# Interface variants of a minibinder against the RcsC response regulatory domain

The starting design is a helical minibinder of 65 residues, modelled against the response regulatory domain of the *Escherichia coli* sensor histidine kinase RcsC.

Target sequence: MILVVDDHPINRRLLADQLGSLGYQCKTANDGVDALNVLSKNHIDIVLSDVNMPNMDGYRLTQRIRQLGLTLPVIGVTANALAEEKQRCLESGMDSCLSKPVTLDVIKQTLTLYA

Starting design: SSPREAERLREILIRLAAGYELGEEYVNEFLEITKDEDESSAEAIDWFIAFATAKKELVDLRNNQ

Co-folded model of the target and the binder:
């Protein structure tokens, strides 16, 4: 079960469709607060979260997941491909960080690493 | 946006979808998903291009099975 976290409904729909085409089941959340609620009620194996979101962004979401003692993979998605942004993702406790736009091949390769 | 502006946007999206070999049902899906978003026509067009690009890839994958 993969949790997709993104504040835009098109991104949530497209990621869910891409994951479904690869044979994964997913749930969606619209920000970090909504994502924590989903995590509290469901068994989630991997979190795939956009970094920039209102209310609770992907960095804060990851910090909260780790503060709760959860060690599941958290994969960030960012528009910023610079090494500094990827380092910030890792420092927040994310396991890796993907650059937008996220292609089907990149999703498949990344999930193979953590599934 | 006005009814006339919404109709013009829909016509643009249908023409764009045809370029991806996608039928009007994909325009209907996009507009339903984004109905509560407060976006300009230019922003909606940009989002639709991203949507159609990804949907075309998935359709092509299914047809190659």

The binder presents its second and third helices to the target. Its Phe30, Ile33, Thr34, Trp47 and Phe51 surround target Ile10, while helix 3 continues across target Leu14, Asp17 and Gln18. Salt bridges join binder Glu29 to target Arg13 and binder Lys55 to target Asp17.

All structures and binding changes described here are computed rather than measured. Each design is made from, and compared with, the best one so far, called the incumbent.

## 1. A54F

Ala54, in binder helix 3, rests against target Leu14. Replacing it with phenylalanine brings a large predicted loss. The binder can no longer be placed with confidence, so no new contacts can be assigned. The ring is probably too large for the space between the helices, and the starting design remains the incumbent.

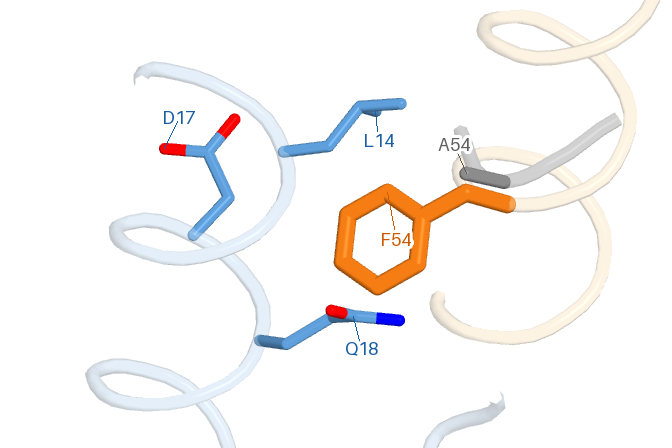
A54F, with the old side chain in gray, the new one in orange, and target Leu14, Asp17 and Gln18 in blue. Here and below, any dashes link polar atoms that lie close in one sampled model; some don't hold up in repeat predictions, and the text doesn't count them.

## 2. E57Q

E57Q removes the charge from a helix 3 glutamate that only grazes target Leu104. The design ranks about level with the incumbent and is not kept. Glutamine makes the same marginal contact, suggesting that the charge matters little in this setting.

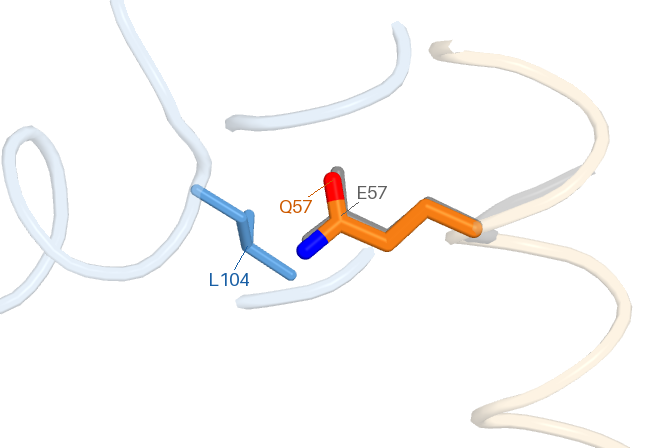
E57Q beside target Leu104.

## 3. W47Y

Binder Trp47, in helix 3, hydrogen-bonds to target His8 and lies against target His8, Ile10 and Asn11. With tyrosine in its place, the design is predicted to bind slightly more weakly. Tyr47 still meets target His8 and Ile10 but loses the hydrogen bond and the Asn11 contact. Packing also shifts elsewhere, with binder Lys55 leaving target Leu14 and binder Leu58 leaving target Gln18, so the small cost may not be purely local. Tryptophan stays.

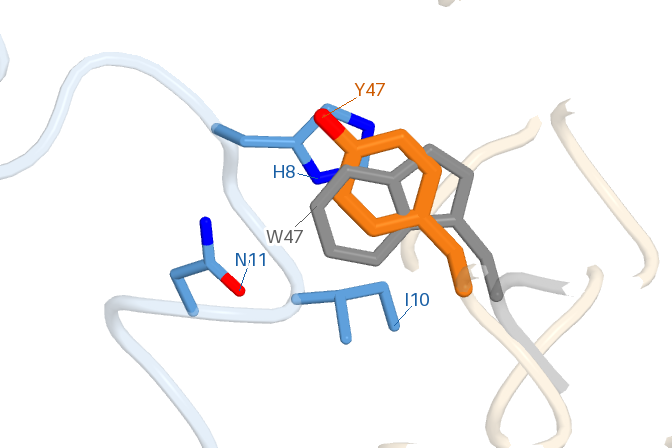
W47Y with target His8, Ile10 and Asn11.

## 4. E37K

This mutation reverses the charge of Glu37, a binder loop residue touching target Pro9. Predicted binding is essentially unchanged, and the incumbent stands. Lysine touches the same proline, which suggests a contact made by the carbon chain common to both side chains.

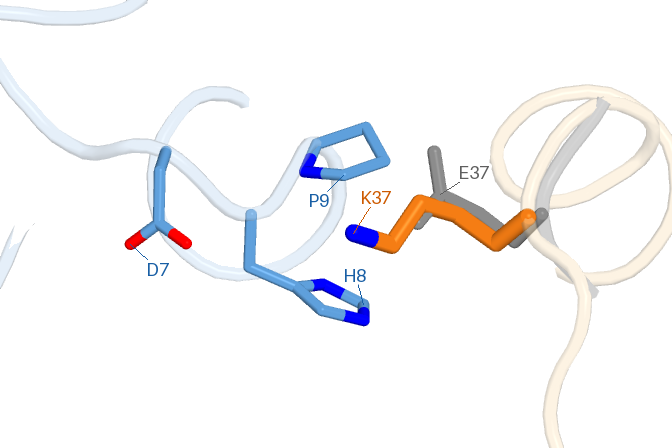
E37K near target Asp7, His8 and Pro9.

## 5. A54V

Valine now replaces the helix 3 alanine that sits against target Leu14. The result is a predicted gain, and this design becomes the incumbent. Val54 keeps that contact and reaches target Gln18, while binder Leu58 picks up target Leu104. Read alongside A54F, this suggests a space that alanine underfills and phenylalanine overfills, but which suits a small branched side chain.

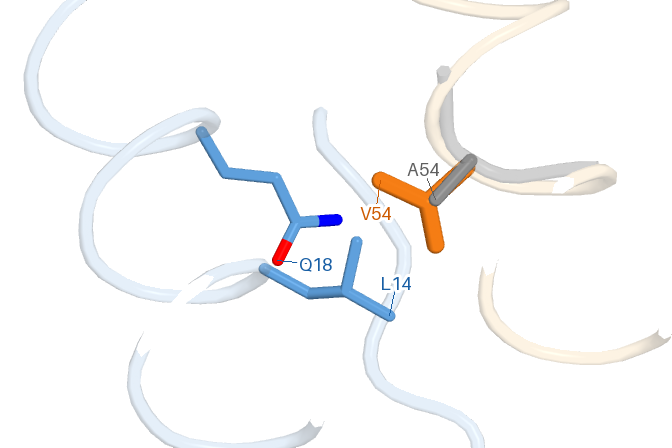
A54V with target Leu14 and Gln18.

## 6. E29W/F30I/I33F

Three residues of binder helix 2 change together. Glu29 forms the salt bridge to target Arg13, though it lies near the like charge of target Asp17. Phe30 contacts target Ile10, and Ile33 spans target Pro9, Ile10 and Arg13.

The design ranks far lower and is set aside. No reliable bound arrangement emerges. Removing the salt bridge and reshaping the surface around target Ile10 could both contribute, but no single mutation can be blamed.

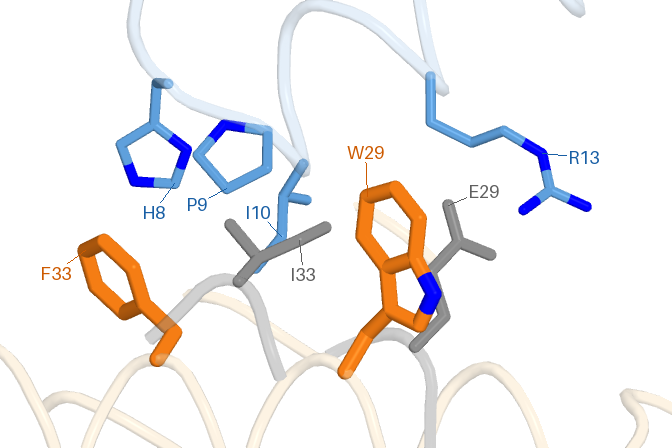
I33F and E29W, with the old binder laid onto the new pose, near target His8, Pro9, Ile10 and Arg13.

## 7. A50T

Ala50, in binder helix 3, makes only glancing contact with target Leu14. Threonine here is predicted to strengthen binding slightly, and it joins Val54 in the incumbent. Thr50 is just as peripheral to that leucine, so the contacts do not explain the gain.

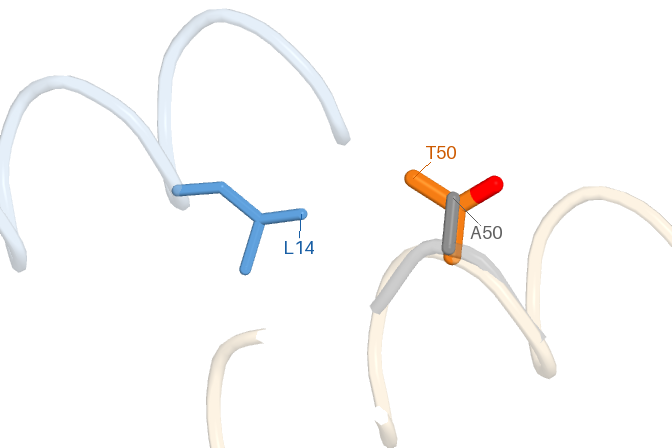
A50T beside target Leu14.

## 8. I33Y/T50F/L61V

In binder helix 2, Ile33 covers target Pro9, Ile10 and Arg13. In helix 3, Thr50 and Leu61 brush target Leu14 and Leu104, respectively. Changing them to tyrosine, phenylalanine and valine produces a large predicted loss, leaving the incumbent in place.

Tyr33 contacts and hydrogen-bonds to target Arg13 but gives up Pro9 and Ile10, and the salt bridge from binder Glu29 disappears. Phe50 settles against target Leu14, whereas Val61 has no consistent partner. Both designs with an aromatic residue at position 33 fare badly, hinting that isoleucine fits better, although neither isolates that change.

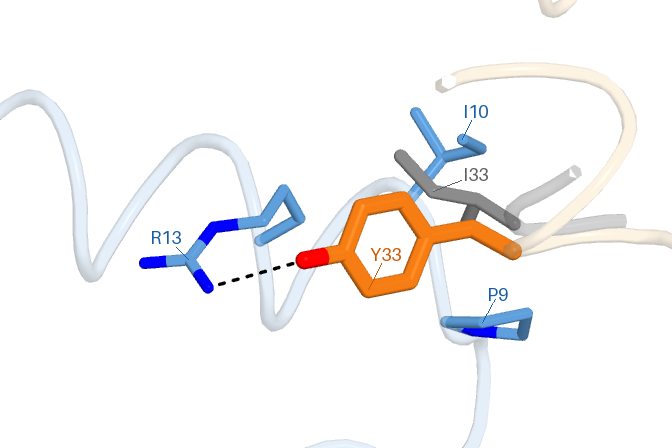
I33Y with target Pro9, Ile10 and Arg13.

## 9. W47Y

Tyrosine replaces Trp47 in a binder that now carries Val54 and Thr50, where the tryptophan still engages target His8, Ile10 and Asn11. The ranking hardly moves, and the mutation is not retained. The hydrogen bond to target His8 and the Asn11 contact are again lost. However, binder Glu39 leans against target His8, and binder Glu57 gains hydrogen bonds to target Gln18 and the Leu104 backbone, which may compensate.

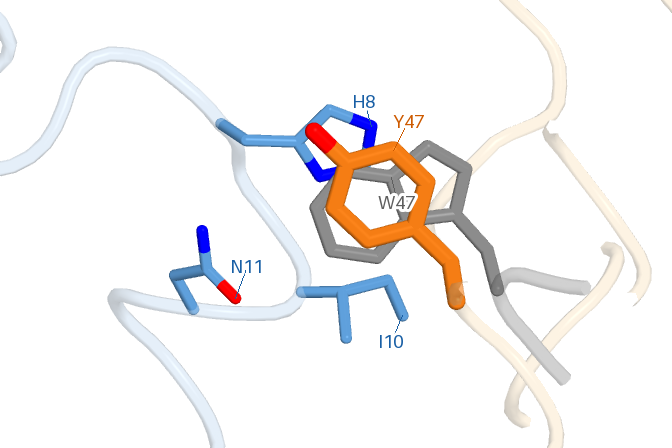
W47Y beside target His8, Ile10 and Asn11.

## 10. E11K/L61F/R62K

Neither binder Glu11, in helix 1, nor binder Arg62, in helix 3, has a persistent target contact, and both become lysine. Binder Leu61, which skims target Leu104, becomes phenylalanine. The design is slightly superior by the score, and all three mutations pass into the incumbent.

Phe61 lies against target Ser21 and Leu104. Binder Glu57 also gains packing with target Leu104 and hydrogen bonds to its backbone and to target Gln18. Since neither lysine engages the target, the larger ring is a plausible contributor, but its effect is not tested alone.

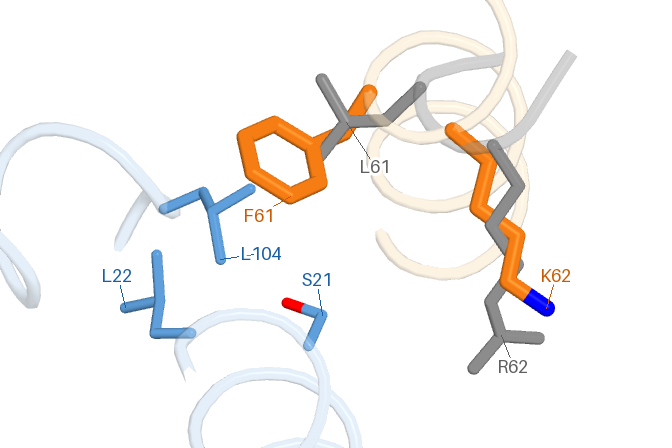
L61F and R62K with target Ser21, Leu22 and Leu104.

## 11. N28D

Asn28, in binder helix 2, has no regular partner on the target. Substituting aspartate leaves predicted binding about the same, so asparagine stays. Asp28 is likewise unengaged, and its charge is presumably too remote to matter.

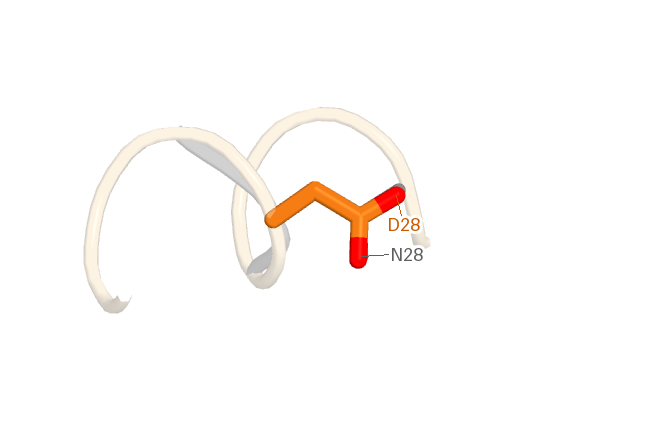
N28D, with no target residue close enough to be drawn.

## 12. W47F/F51W/E57H

These mutations all fall in binder helix 3. Trp47 hydrogen-bonds to target His8 and touches Ile10 and Asn11, while Phe51 bridges target Ile10 and Leu14. Glu57 lies along target Thr103 and Leu104, hydrogen-bonding to the latter's backbone and to target Gln18. The combination is predicted to weaken binding and is dropped.

Phe47 retains only packing with target His8 and Ile10, Trp51 adds target Arg13 to its partners, and His57 makes no lasting contact. Tyrosine at position 47 loses the same contacts at little cost, so suspicion falls more on the lost Glu57 interactions or the bulk of Trp51, though the effects cannot be separated.

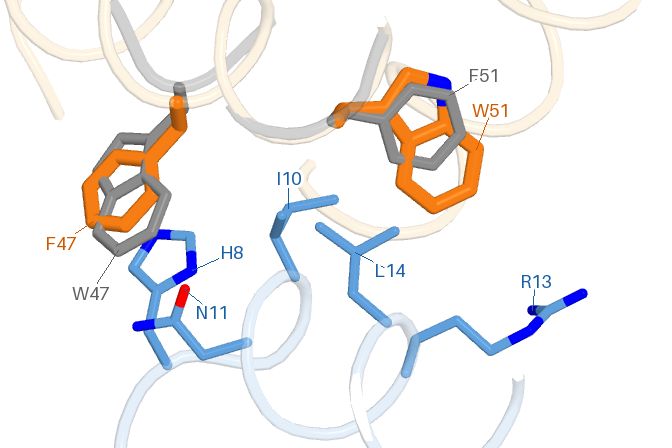
W47F and F51W with target His8, Ile10, Asn11, Arg13 and Leu14.

## 13. W47Y

W47Y is made alone in the incumbent bearing Phe61, where Trp47 keeps its hydrogen bond to target His8 and its contacts with target Ile10 and Asn11. There is no appreciable predicted change, and the incumbent holds. Tyr47 meets only target His8 and Ile10, while binder Glu39 again packs against that histidine. Aromatic packing therefore seems to supply most of what this position contributes.

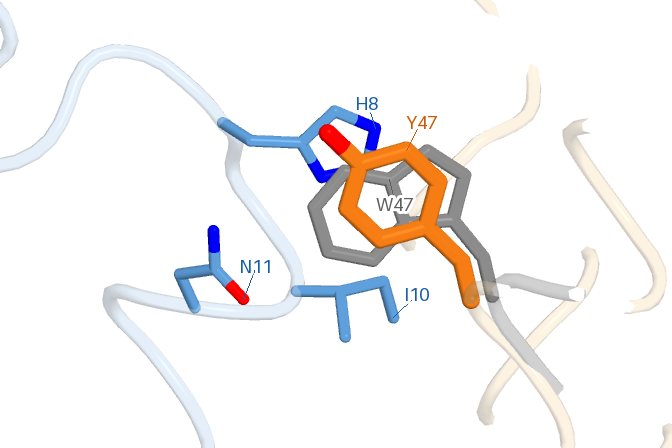
W47Y near target His8, Ile10 and Asn11.

## 14. T34V/W47Y/L58I

Here W47Y, at the site facing target His8, Ile10 and Asn11, accompanies two other mutations. Thr34 in binder helix 2 touches target Ile10, and Leu58 in helix 3 touches target Asp17, Gln18 and Leu104. The design ranks on a par with the incumbent and does not replace it.

Val34 preserves the contact with target Ile10, and Tyr47 behaves as before. Ile58 loses target Leu104, while binder Phe61 gains target Leu22. These conservative replacements may simply trade small gains for small losses.

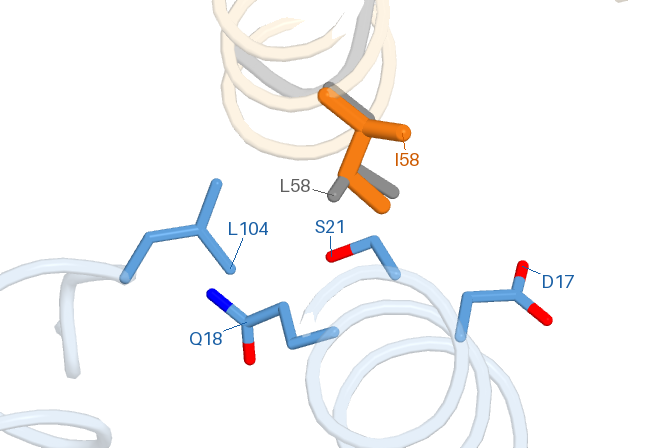
L58I with target Asp17, Gln18, Ser21 and Leu104.

## What the predictions favor

The best design overall is design 10, which carries E11K/A50T/A54V/L61F/R62K. It ranks far higher than the start, and its interface is predicted with confidence.

Final design: SSPREAERLRKILIRLAAGYELGEEYVNEFLEITKDEDESSAEAIDWFITFATVKKELVDFKNNQ

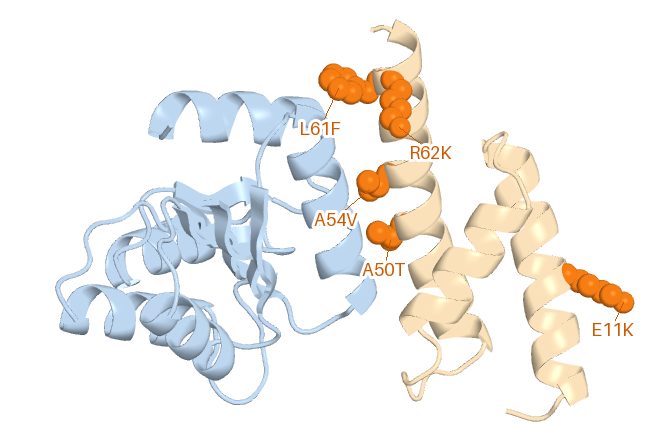
The whole final complex, with the target in pale blue, the binder in pale orange, and side chains that differ from the start as orange spheres.

The predictions favor a closely fitted hydrophobic surface over target Ile10 and Leu14, supplied by binder Phe30, Ile33, Trp47, Phe51 and Val54. Position 54 gives the clearest lesson in size, with valine preferred to alanine and phenylalanine strongly disfavored. Position 47 accepts tryptophan or, in the later designs, tyrosine, and threonine has a slight edge over alanine at position 50.

Toward target Leu104, the favored binder combines an aliphatic residue at position 58 with phenylalanine at 61. Polar contacts border this surface: binder Glu29 and Lys55 pair with target Arg13 and Asp17, binder Glu39 hydrogen-bonds to target His8, and binder Glu57 hydrogen-bonds to target Gln18 and the Leu104 backbone. The charge changes tried at binder positions 28 and 37 make little difference.

Beyond a large ring at position 54, the predictions argue against combinations that put aromatics at position 33, break the Glu29 salt bridge, or enlarge Phe51 while removing an engaged Glu57. These cautions are less certain, because each rests on mutations made together.